# Editing a nanobody against thioredoxin

The target is thioredoxin from Pseudomonadota.

Target sequence: MPLPNPILCVTDASFEEDVLRPPGILLLDFWAPWCAPCRLLAPLLEELAAEYAGGIRVAKINADANAAAVERLAVRSLPTLILWQDGVERERVLGLSNKSRLAAMLDRYLED

Starting nanobody, numbered sequentially rather than by an antibody scheme: QVQLVESGGGSAQPGGSLRLSCAVSGSISNLYMLGWFRQAPGKQRELVARIFAADGETNYADSVKGRFTISRDNGWNTVYLQSNSLKPEDSAVYYCNVRLQRGGIVFLPRYWGQGTQVTVSS

This is the structural model for those sequences.
């Protein structure tokens, strides 16, 4: 039975509390409303959040509204997914990706 | 490499007009969109207007909607911002920049030019 796993909205103000301090696995999506590939990625992330409930958190951050995070992490393209483990960046995925590739990445971090 | 040079700034009275120009040179293959941005002292840079390369769709910040118009020539050599009904709140340095795309990736700008100053008297 899937647990609820809503996608968290992160901001510059909440970045420390939402991304850096919590333990575990977080998949963070840098997006913008004008970004067509970002909109195509969004439903894939909803599916992954549901399928990995209890194992990962999924979050999104609007790059237009949160310039400090964009600068701090040197995000240079959209969409950018950053995988975090215990507040440490482990991997980045640039651009639109498919669900199978993302799932394979997440599985590597949940098997240990 | 894309080079962008802003011009057309200056002083205006409230209610006046200025036409800003963005001269674009270099490789613009895979252009996704061009935007005009502005930054007032002590504030973050904000989007003013943008135009998408694929269909020519435009978007405007609410603060300028109905007053500003973005346009471009056919070759994207120059992009314009026609700024009408200027208010003192429009005073800022104005910048243009582009977004390029490739393979489902939209690249954010790494470099900003010097910009062009717009000053609207109070």
């Amino acid at each position: 039975m899937p647990l609820p796993n809503p996608i968290l909205c992160v901001t510059d103000a909440s970045f420390e509390e939402d991304v850096l301090r919590p333990p575990g696995i977080l998949l963070l999506d840098f997006w913008a409303p004008w970004c067509a590939p970002c909109r195509l990625l969004a439903p894939l992330l909803e599916e992954l959040a549901a399928e990995y409930a209890g194992g990962i958190r999924v979050a999104k951050i609007n790059a237009d509204a949160n310039a400090a995070a964009v600068e701090r992490l040197a995000v240079r393209s959209l969409p950018t997914l950053i995988l975090w483990q215990d507040g440490v960046e482990r991997e980045r995925v640039l651009g639109l990706s498919n669900k199978s590739r993302l799932a394979a990445m997440l599985d590597r971090y949940l098997e240990d | 490499q894309v080079q962008l040079v802003e011009s057309g700034g200056g002083s205006a009275q409230p209610g006046g007009s200025l036409r800003l120009s963005c001269a674009v040179s270099g490789s613009i293959s895979n252009l996704y969109m061009l935007g005009w941005f502005r930054q007032a002292p002590g504030k973050q840079r904000e989007l003013v207007a943008r135009i998408f390369a694929a269909d020519g769709e435009t978007n405007y910040a609410d603060s300028v909607k109905g007053r500003f118009t973005i346009s471009r020539d056919n070759g994207w050599n120059t992009v314009y911002l026609q700024s009408n009904s200027l208010k003192p709140e429009d005073s800022a340095v104005y910048y243009c920049n582009v977004r390029l795309q490739r393979g489902g990736i939209v690249f954010l700008p790494r470099y900003w030019g010097q910009g062009t100053q717009v000053t609207v008297s109070s």

The structures and binding effects described here are all model predictions, so experiments might show something different.

## Mutant 1: aspartate in place of Gly104

Swapped into the starting nanobody, aspartate in place of Gly104 does not appreciably alter predicted binding. This CDR3 glycine makes a backbone-to-backbone hydrogen bond with Leu96, in a loop of the target. Aspartate also hydrogen-bonds to that backbone and adds packing against target Gly95 and Leu96. The extra contact brings no clear benefit, so the starting design remains the parent sequence, the one on which the next edits are made.

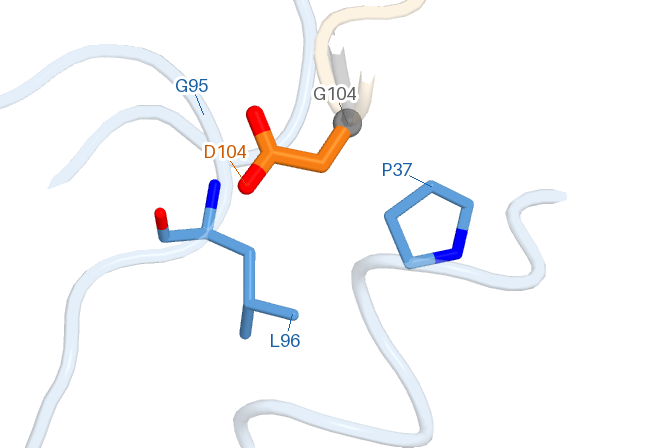
Aspartate in place of Gly104, with the old residue in gray, the new side chain in orange and target Pro37, Gly95 and Leu96 in blue. Each close-up shows one of several predicted models, with close polar atoms joined by dashes; a bond that most other predictions lack is treated as absent in the text.

## Mutant 2: aspartate in place of Gly104, tyrosine in place of Phe107

When aspartate in place of Gly104 and tyrosine in place of Phe107 are introduced together, predicted binding improves. Asp104 makes the same contacts as in the previous mutant, while Tyr107, also in CDR3, rests against target Ser77 as phenylalanine does.

Since aspartate alone is neutral, the gain points to the tyrosine, either by itself or in combination with Asp104. Its hydroxyl may suit the polar surroundings of Ser77, although no new hydrogen bond appears to confirm this. Both edits are carried forward.

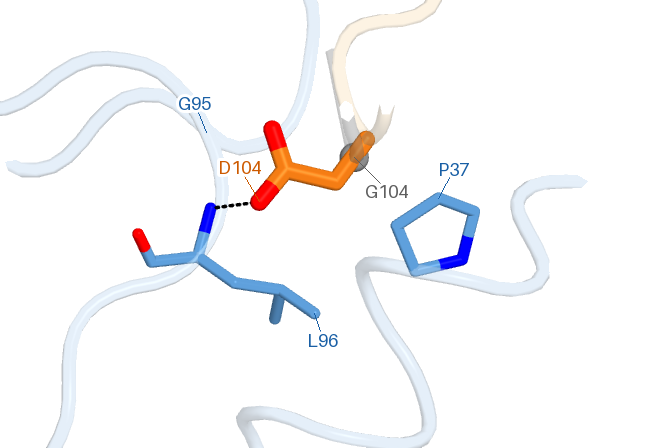
Aspartate in place of Gly104 in the double mutant, with target Pro37, Gly95 and Leu96.

## Mutant 3: isoleucine in place of Val106

The thing to know about isoleucine in place of Val106 is that it strengthens the modelled interaction. This CDR3 valine lies against target Trp34 and Pro37, and its backbone hydrogen-bonds to that of target Leu78. Isoleucine keeps all of this and also reaches target Cys35. Being one carbon larger and similarly branched, it plausibly fills this nonpolar spot better without disturbing the backbone. Ile106 joins the parent sequence.

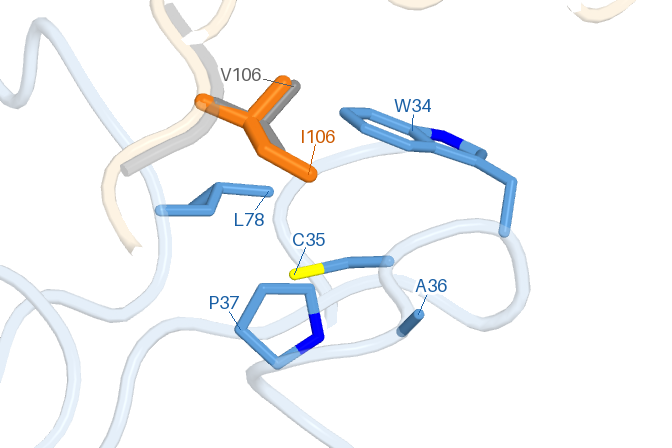
Isoleucine in place of Val106, with target Trp34, Cys35, Ala36, Pro37 and Leu78.

## Mutant 4: tryptophan in place of Tyr107

Relative to the parent sequence, the mutant with tryptophan in place of Tyr107 is predicted to bind far worse. Tyrosine sits against target Ser77, but with tryptophan the nanobody cannot be placed reliably on the target, so there are no trustworthy new contacts to compare. One possibility is that the double ring is too bulky for this position. Tyr107 stays.

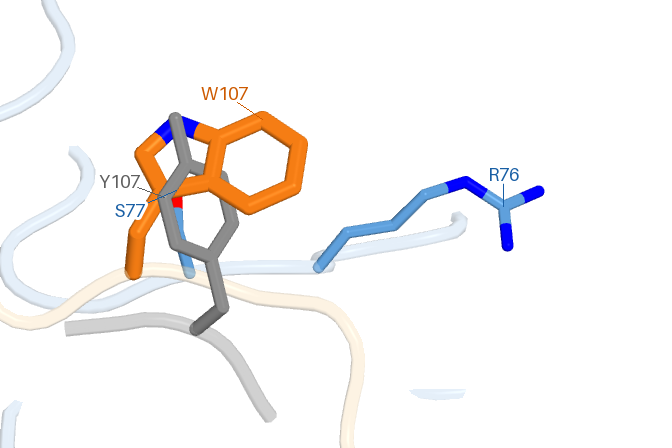
Tryptophan in place of Tyr107, laid onto the parent's pose beside target Arg76 and Ser77.

## Mutant 5: tyrosine in place of Arg99

Predicted binding after putting tyrosine in place of Arg99 is greatly improved. At this CDR3 position, both side chains contact target Trp34, so the difference probably lies in the quality of that contact. A rigid, neutral aromatic ring may fit against the tryptophan better than a flexible arginine, whose charge is costly to shield from water.

Binder Ile106 loses its contact with target Cys35, which suggests that this contact is dispensable. Tyr99 is carried forward.

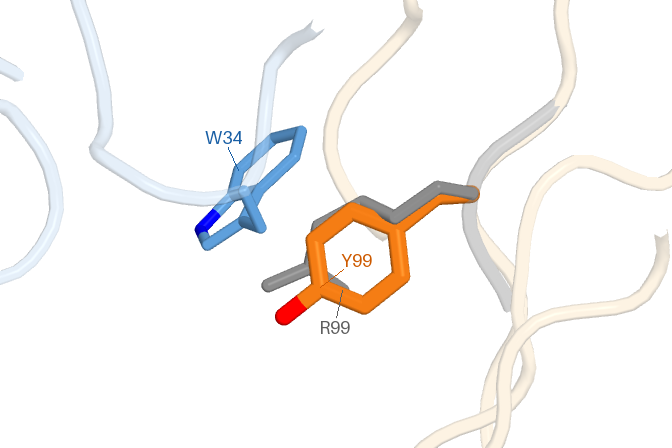
Tyrosine in place of Arg99, with target Trp34.

## Mutant 6: serine in place of Tyr107

With serine in place of Tyr107, the nanobody is expected to bind about as strongly as the parent sequence. Tyrosine packs against target Ser77, whereas serine only grazes Arg76 and Ser77. The ring therefore seems unnecessary here. Serine and tyrosine share a hydroxyl that phenylalanine and tryptophan lack, which hints at a preference for that group, though the comparisons come from different parent sequences. Tyr107 is retained.

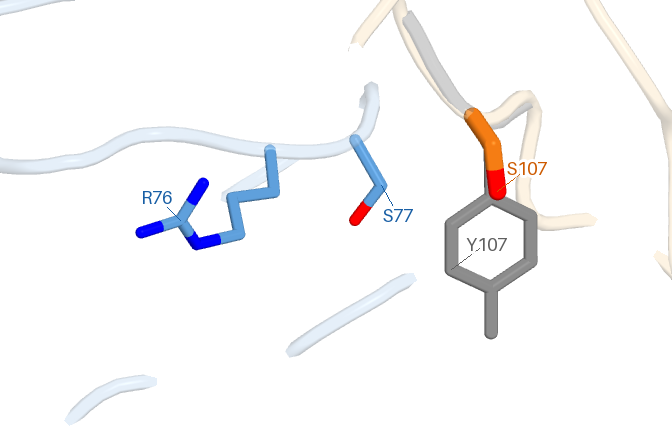
Serine in place of Tyr107, with target Arg76 and Ser77.

## Mutant 7: glutamine in place of Arg110

Swapped into the parent sequence, glutamine in place of Arg110 makes little difference to computed binding. This CDR3 arginine lies against target Arg76, bringing two positive charges close together. Glutamine keeps the packing and removes one charge, which might seem an obvious gain. Perhaps water already screens the repulsion, leaving little to relieve. The parent sequence keeps Arg110.

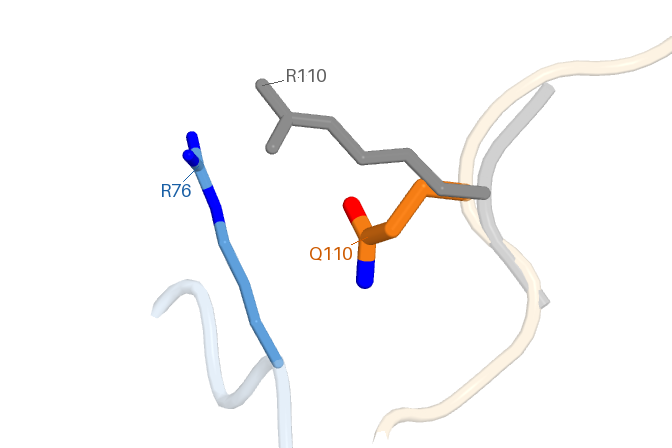
Glutamine in place of Arg110, with target Arg76.

## Mutant 8: arginine in place of Leu108

When arginine is introduced in place of Leu108, predicted binding is weakened. This CDR3 leucine touches target Trp34, Arg76 and Leu78, and its backbone hydrogen-bonds to that of Arg76. Arginine preserves most of this and adds a hydrogen bond to the backbone of target Val75, but it loses Trp34.

The new bond apparently cannot make up for the lost nonpolar packing, and a positive charge near target Arg76 may add to the cost. Leu108 stays.

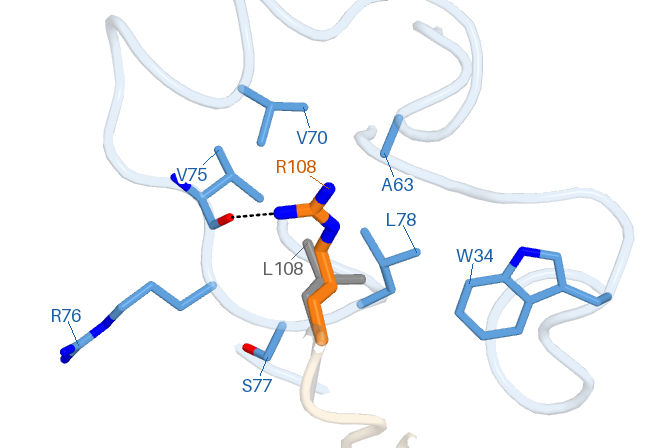
Arginine in place of Leu108, with target residues including Trp34, Val75, Arg76 and Leu78.

## Mutant 9: histidine in place of Tyr32, asparagine in place of Arg50

The thing to know about histidine in place of Tyr32, paired with asparagine in place of Arg50, is that the pair greatly weakens the predicted interaction. In the parent, Tyr32 of CDR1 packs against target Trp34 and hydrogen-bonds to the backbone of Trp34 and Ala36. Arg50 of CDR2 also touches Trp34 and forms a salt bridge with target Asp64.

Both replacements are shorter. His32 only brushes Trp34, and Asn50 makes no lasting contact with the target. Binder Phe52 and Leu108 lose Trp34 as well, although Ile106 regains target Cys35. The cluster around the tryptophan seems to loosen, but the damage cannot be assigned to either edit alone. Neither is kept.

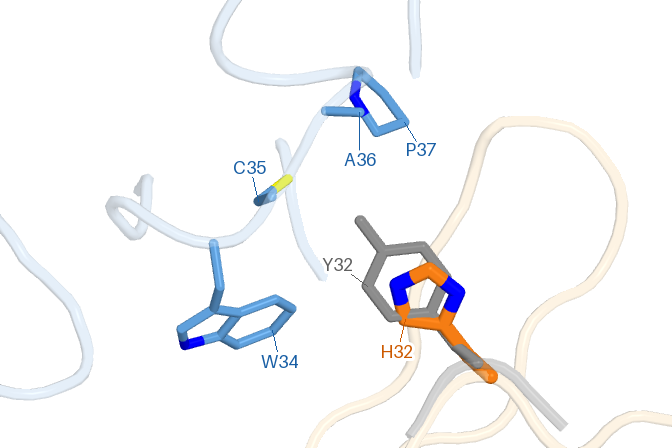
Histidine in place of Tyr32, with target Trp34, Cys35, Ala36 and Pro37.

## Mutant 10: phenylalanine in place of Tyr32, valine in place of Leu108

Relative to the parent sequence, the mutant with phenylalanine in place of Tyr32 and valine in place of Leu108 is expected to bind worse. Phe32 still meets target Trp34 but, lacking a hydroxyl, makes no hydrogen bonds to the target backbone. The shorter Val108 keeps its contacts with target Arg76 and Leu78, including the backbone bond, yet no longer reaches Trp34. Binder Ile106 again picks up target Cys35.

Each of these conservative edits removes a specific interaction, and either or both could explain the decline. The parent sequence is unchanged.

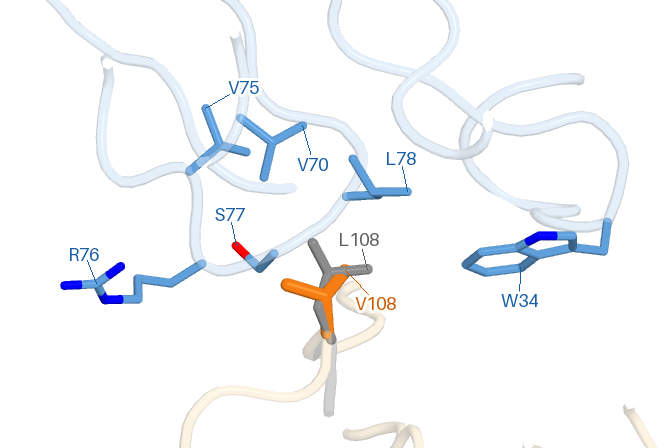
Valine in place of Leu108, with target residues including Trp34, Arg76 and Leu78.

## Mutant 11: tyrosine in place of Met33, arginine in place of Tyr99

Computed binding after putting tyrosine in place of Met33 and arginine in place of Tyr99 is sharply reduced. Position 33, in CDR1, and position 99 both contact target Trp34 before and after. The visible losses are elsewhere: binder Arg50 gives up its salt bridge with target Asp64, and binder Phe52 no longer meets Trp34.

Arg99 reverses the large gain of mutant 5, making it a likely contributor, but the effect of Tyr33 is not isolated. Both edits are dropped.

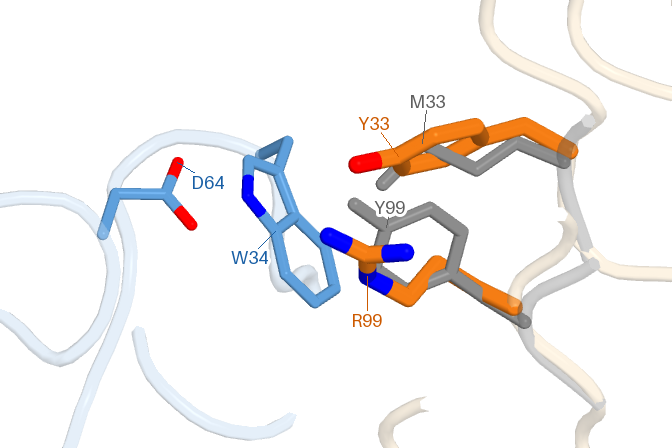
Arginine in place of Tyr99 and tyrosine in place of Met33, with target Trp34 and Asp64.

## Mutant 12: tyrosine in place of Phe52

With tyrosine in place of Phe52, the nanobody is predicted to bind about as well as the parent sequence. Either ring at this CDR2 position lies against target Trp34, and the added hydroxyl finds no hydrogen-bond partner on the target. The shared ring presumably supplies what this position offers. Phe52 remains.

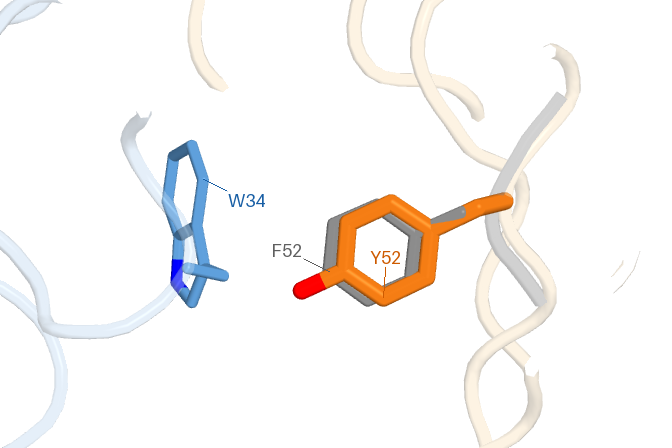
Tyrosine in place of Phe52, with target Trp34.

## Mutant 13: methionine in place of Ile105

Swapped into the parent sequence, methionine in place of Ile105 leaves modelled binding about the same. Both side chains at this CDR3 position touch Leu94, on a strand of the target. That nonpolar contact appears to accept either a branched or a flexible, straight chain. Ile105 is retained.

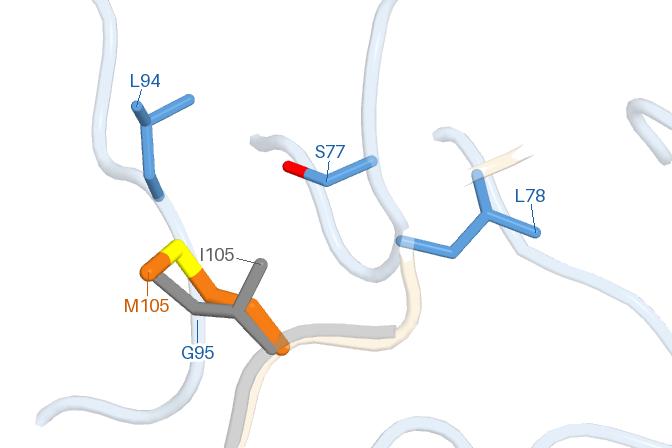
Methionine in place of Ile105, with target Ser77, Leu78, Leu94 and Gly95.

## Mutant 14: isoleucine in place of Asp104

When isoleucine is introduced in place of Asp104, binding is predicted to weaken. In the current parent, aspartate lies against target Pro37 and Leu96. Isoleucine keeps Leu96 but trades Pro37 for Gly95. Because it branches right next to the backbone, isoleucine may fit poorly at a loop position that originally held glycine. Asp104 stays.

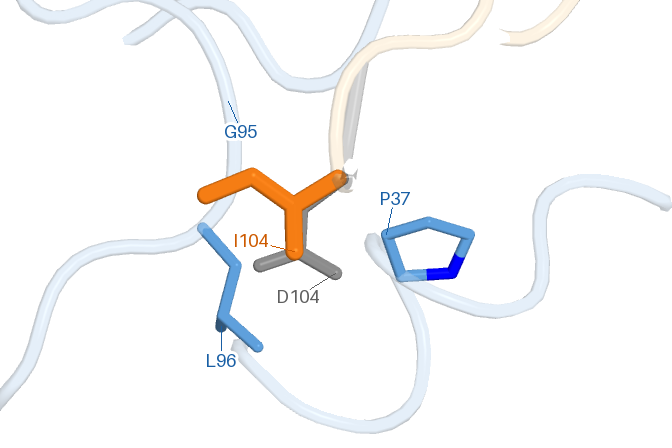
Isoleucine in place of Asp104, with target Pro37, Gly95 and Leu96.

## Mutant 15: phenylalanine in place of Ile106

The thing to know about phenylalanine in place of Ile106 is that it weakens the computed interaction. Phenylalanine retains the packing with target Trp34 and Pro37 and the backbone bond to Leu78. However, binder Tyr32 loses its hydrogen bond to target Ala36. The larger ring may overfill the space and shift its neighbours, where the smaller step from valine to isoleucine is accommodated. Ile106 is kept.

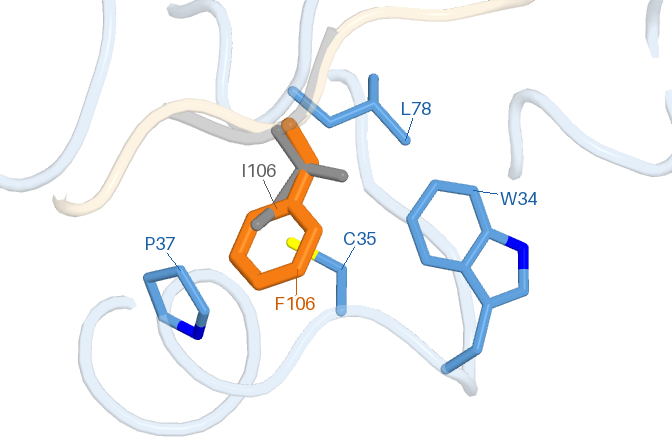
Phenylalanine in place of Ile106, with target Trp34, Cys35, Pro37 and Leu78.

## Mutant 16: tyrosine in place of Asp104

With tyrosine in place of Asp104, the nanobody is expected to bind about as strongly as the parent sequence. Like aspartate, tyrosine contacts target Pro37 and Leu96. Neither negative charge nor small size seems required, which supports the idea that isoleucine suffers here from its shape. The edit is not adopted.

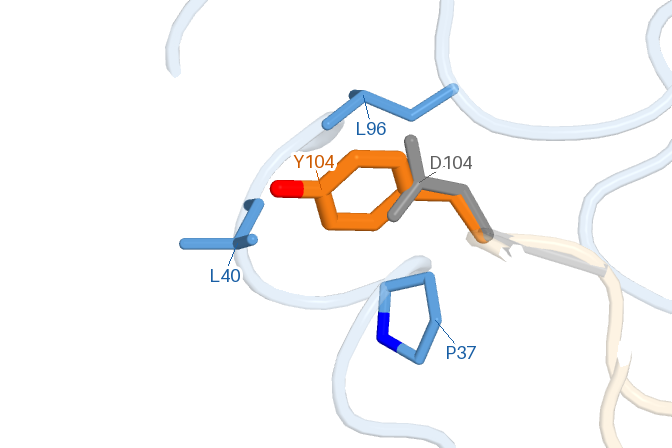
Tyrosine in place of Asp104, with target Pro37, Leu40 and Leu96.

## The resulting design

The best design overall is mutant 5, which carries Tyr99, Asp104, Ile106 and Tyr107. It is predicted to bind far better than the starting nanobody, and its interface is modelled with confidence.

Final sequence: QVQLVESGGGSAQPGGSLRLSCAVSGSISNLYMLGWFRQAPGKQRELVARIFAADGETNYADSVKGRFTISRDNGWNTVYLQSNSLKPEDSAVYYCNVYLQRGDIIYLPRYWGQGTQVTVSS

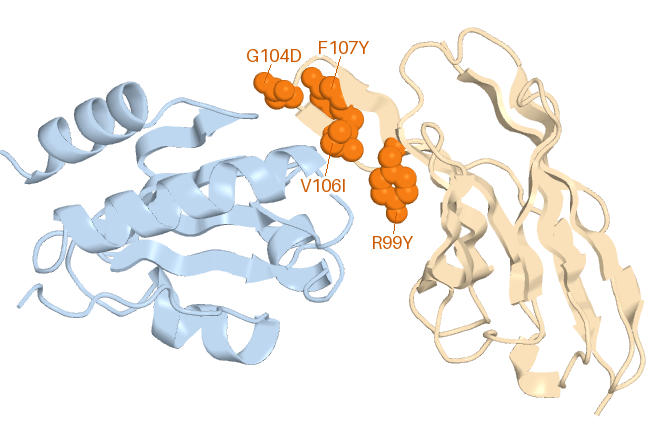
The whole final complex, with the target in pale blue, the nanobody in pale orange and the side chains that differ from the start as orange spheres.

## What this target wants from a binder

The predictions favor a binder that surrounds target Trp34, here with Tyr32, Met33, Arg50, Phe52, Tyr99, Ile106 and Leu108. The clearest single gain comes from tyrosine rather than arginine at 99. Position 106 does best with a medium-sized nonpolar side chain, isoleucine outperforming both valine and phenylalanine, and position 108 favors a leucine that reaches the tryptophan. These last two positions also pair their backbones with the target loop at Leu78 and Arg76. The hydrogen bonds of binder Tyr32 and the salt bridge from binder Arg50 to target Asp64 look worth preserving, though those positions are edited only in double mutants.

Other binder positions allow more freedom: phenylalanine or tyrosine at 52, aspartate or tyrosine at 104, isoleucine or methionine at 105, tyrosine or serine at 107, and arginine or glutamine at 110. The predictions argue against isoleucine at 104, phenylalanine at 106, tryptophan at 107, arginine at 99 or 108, and edits that strip packing away from target Trp34, even when they add a hydrogen bond elsewhere.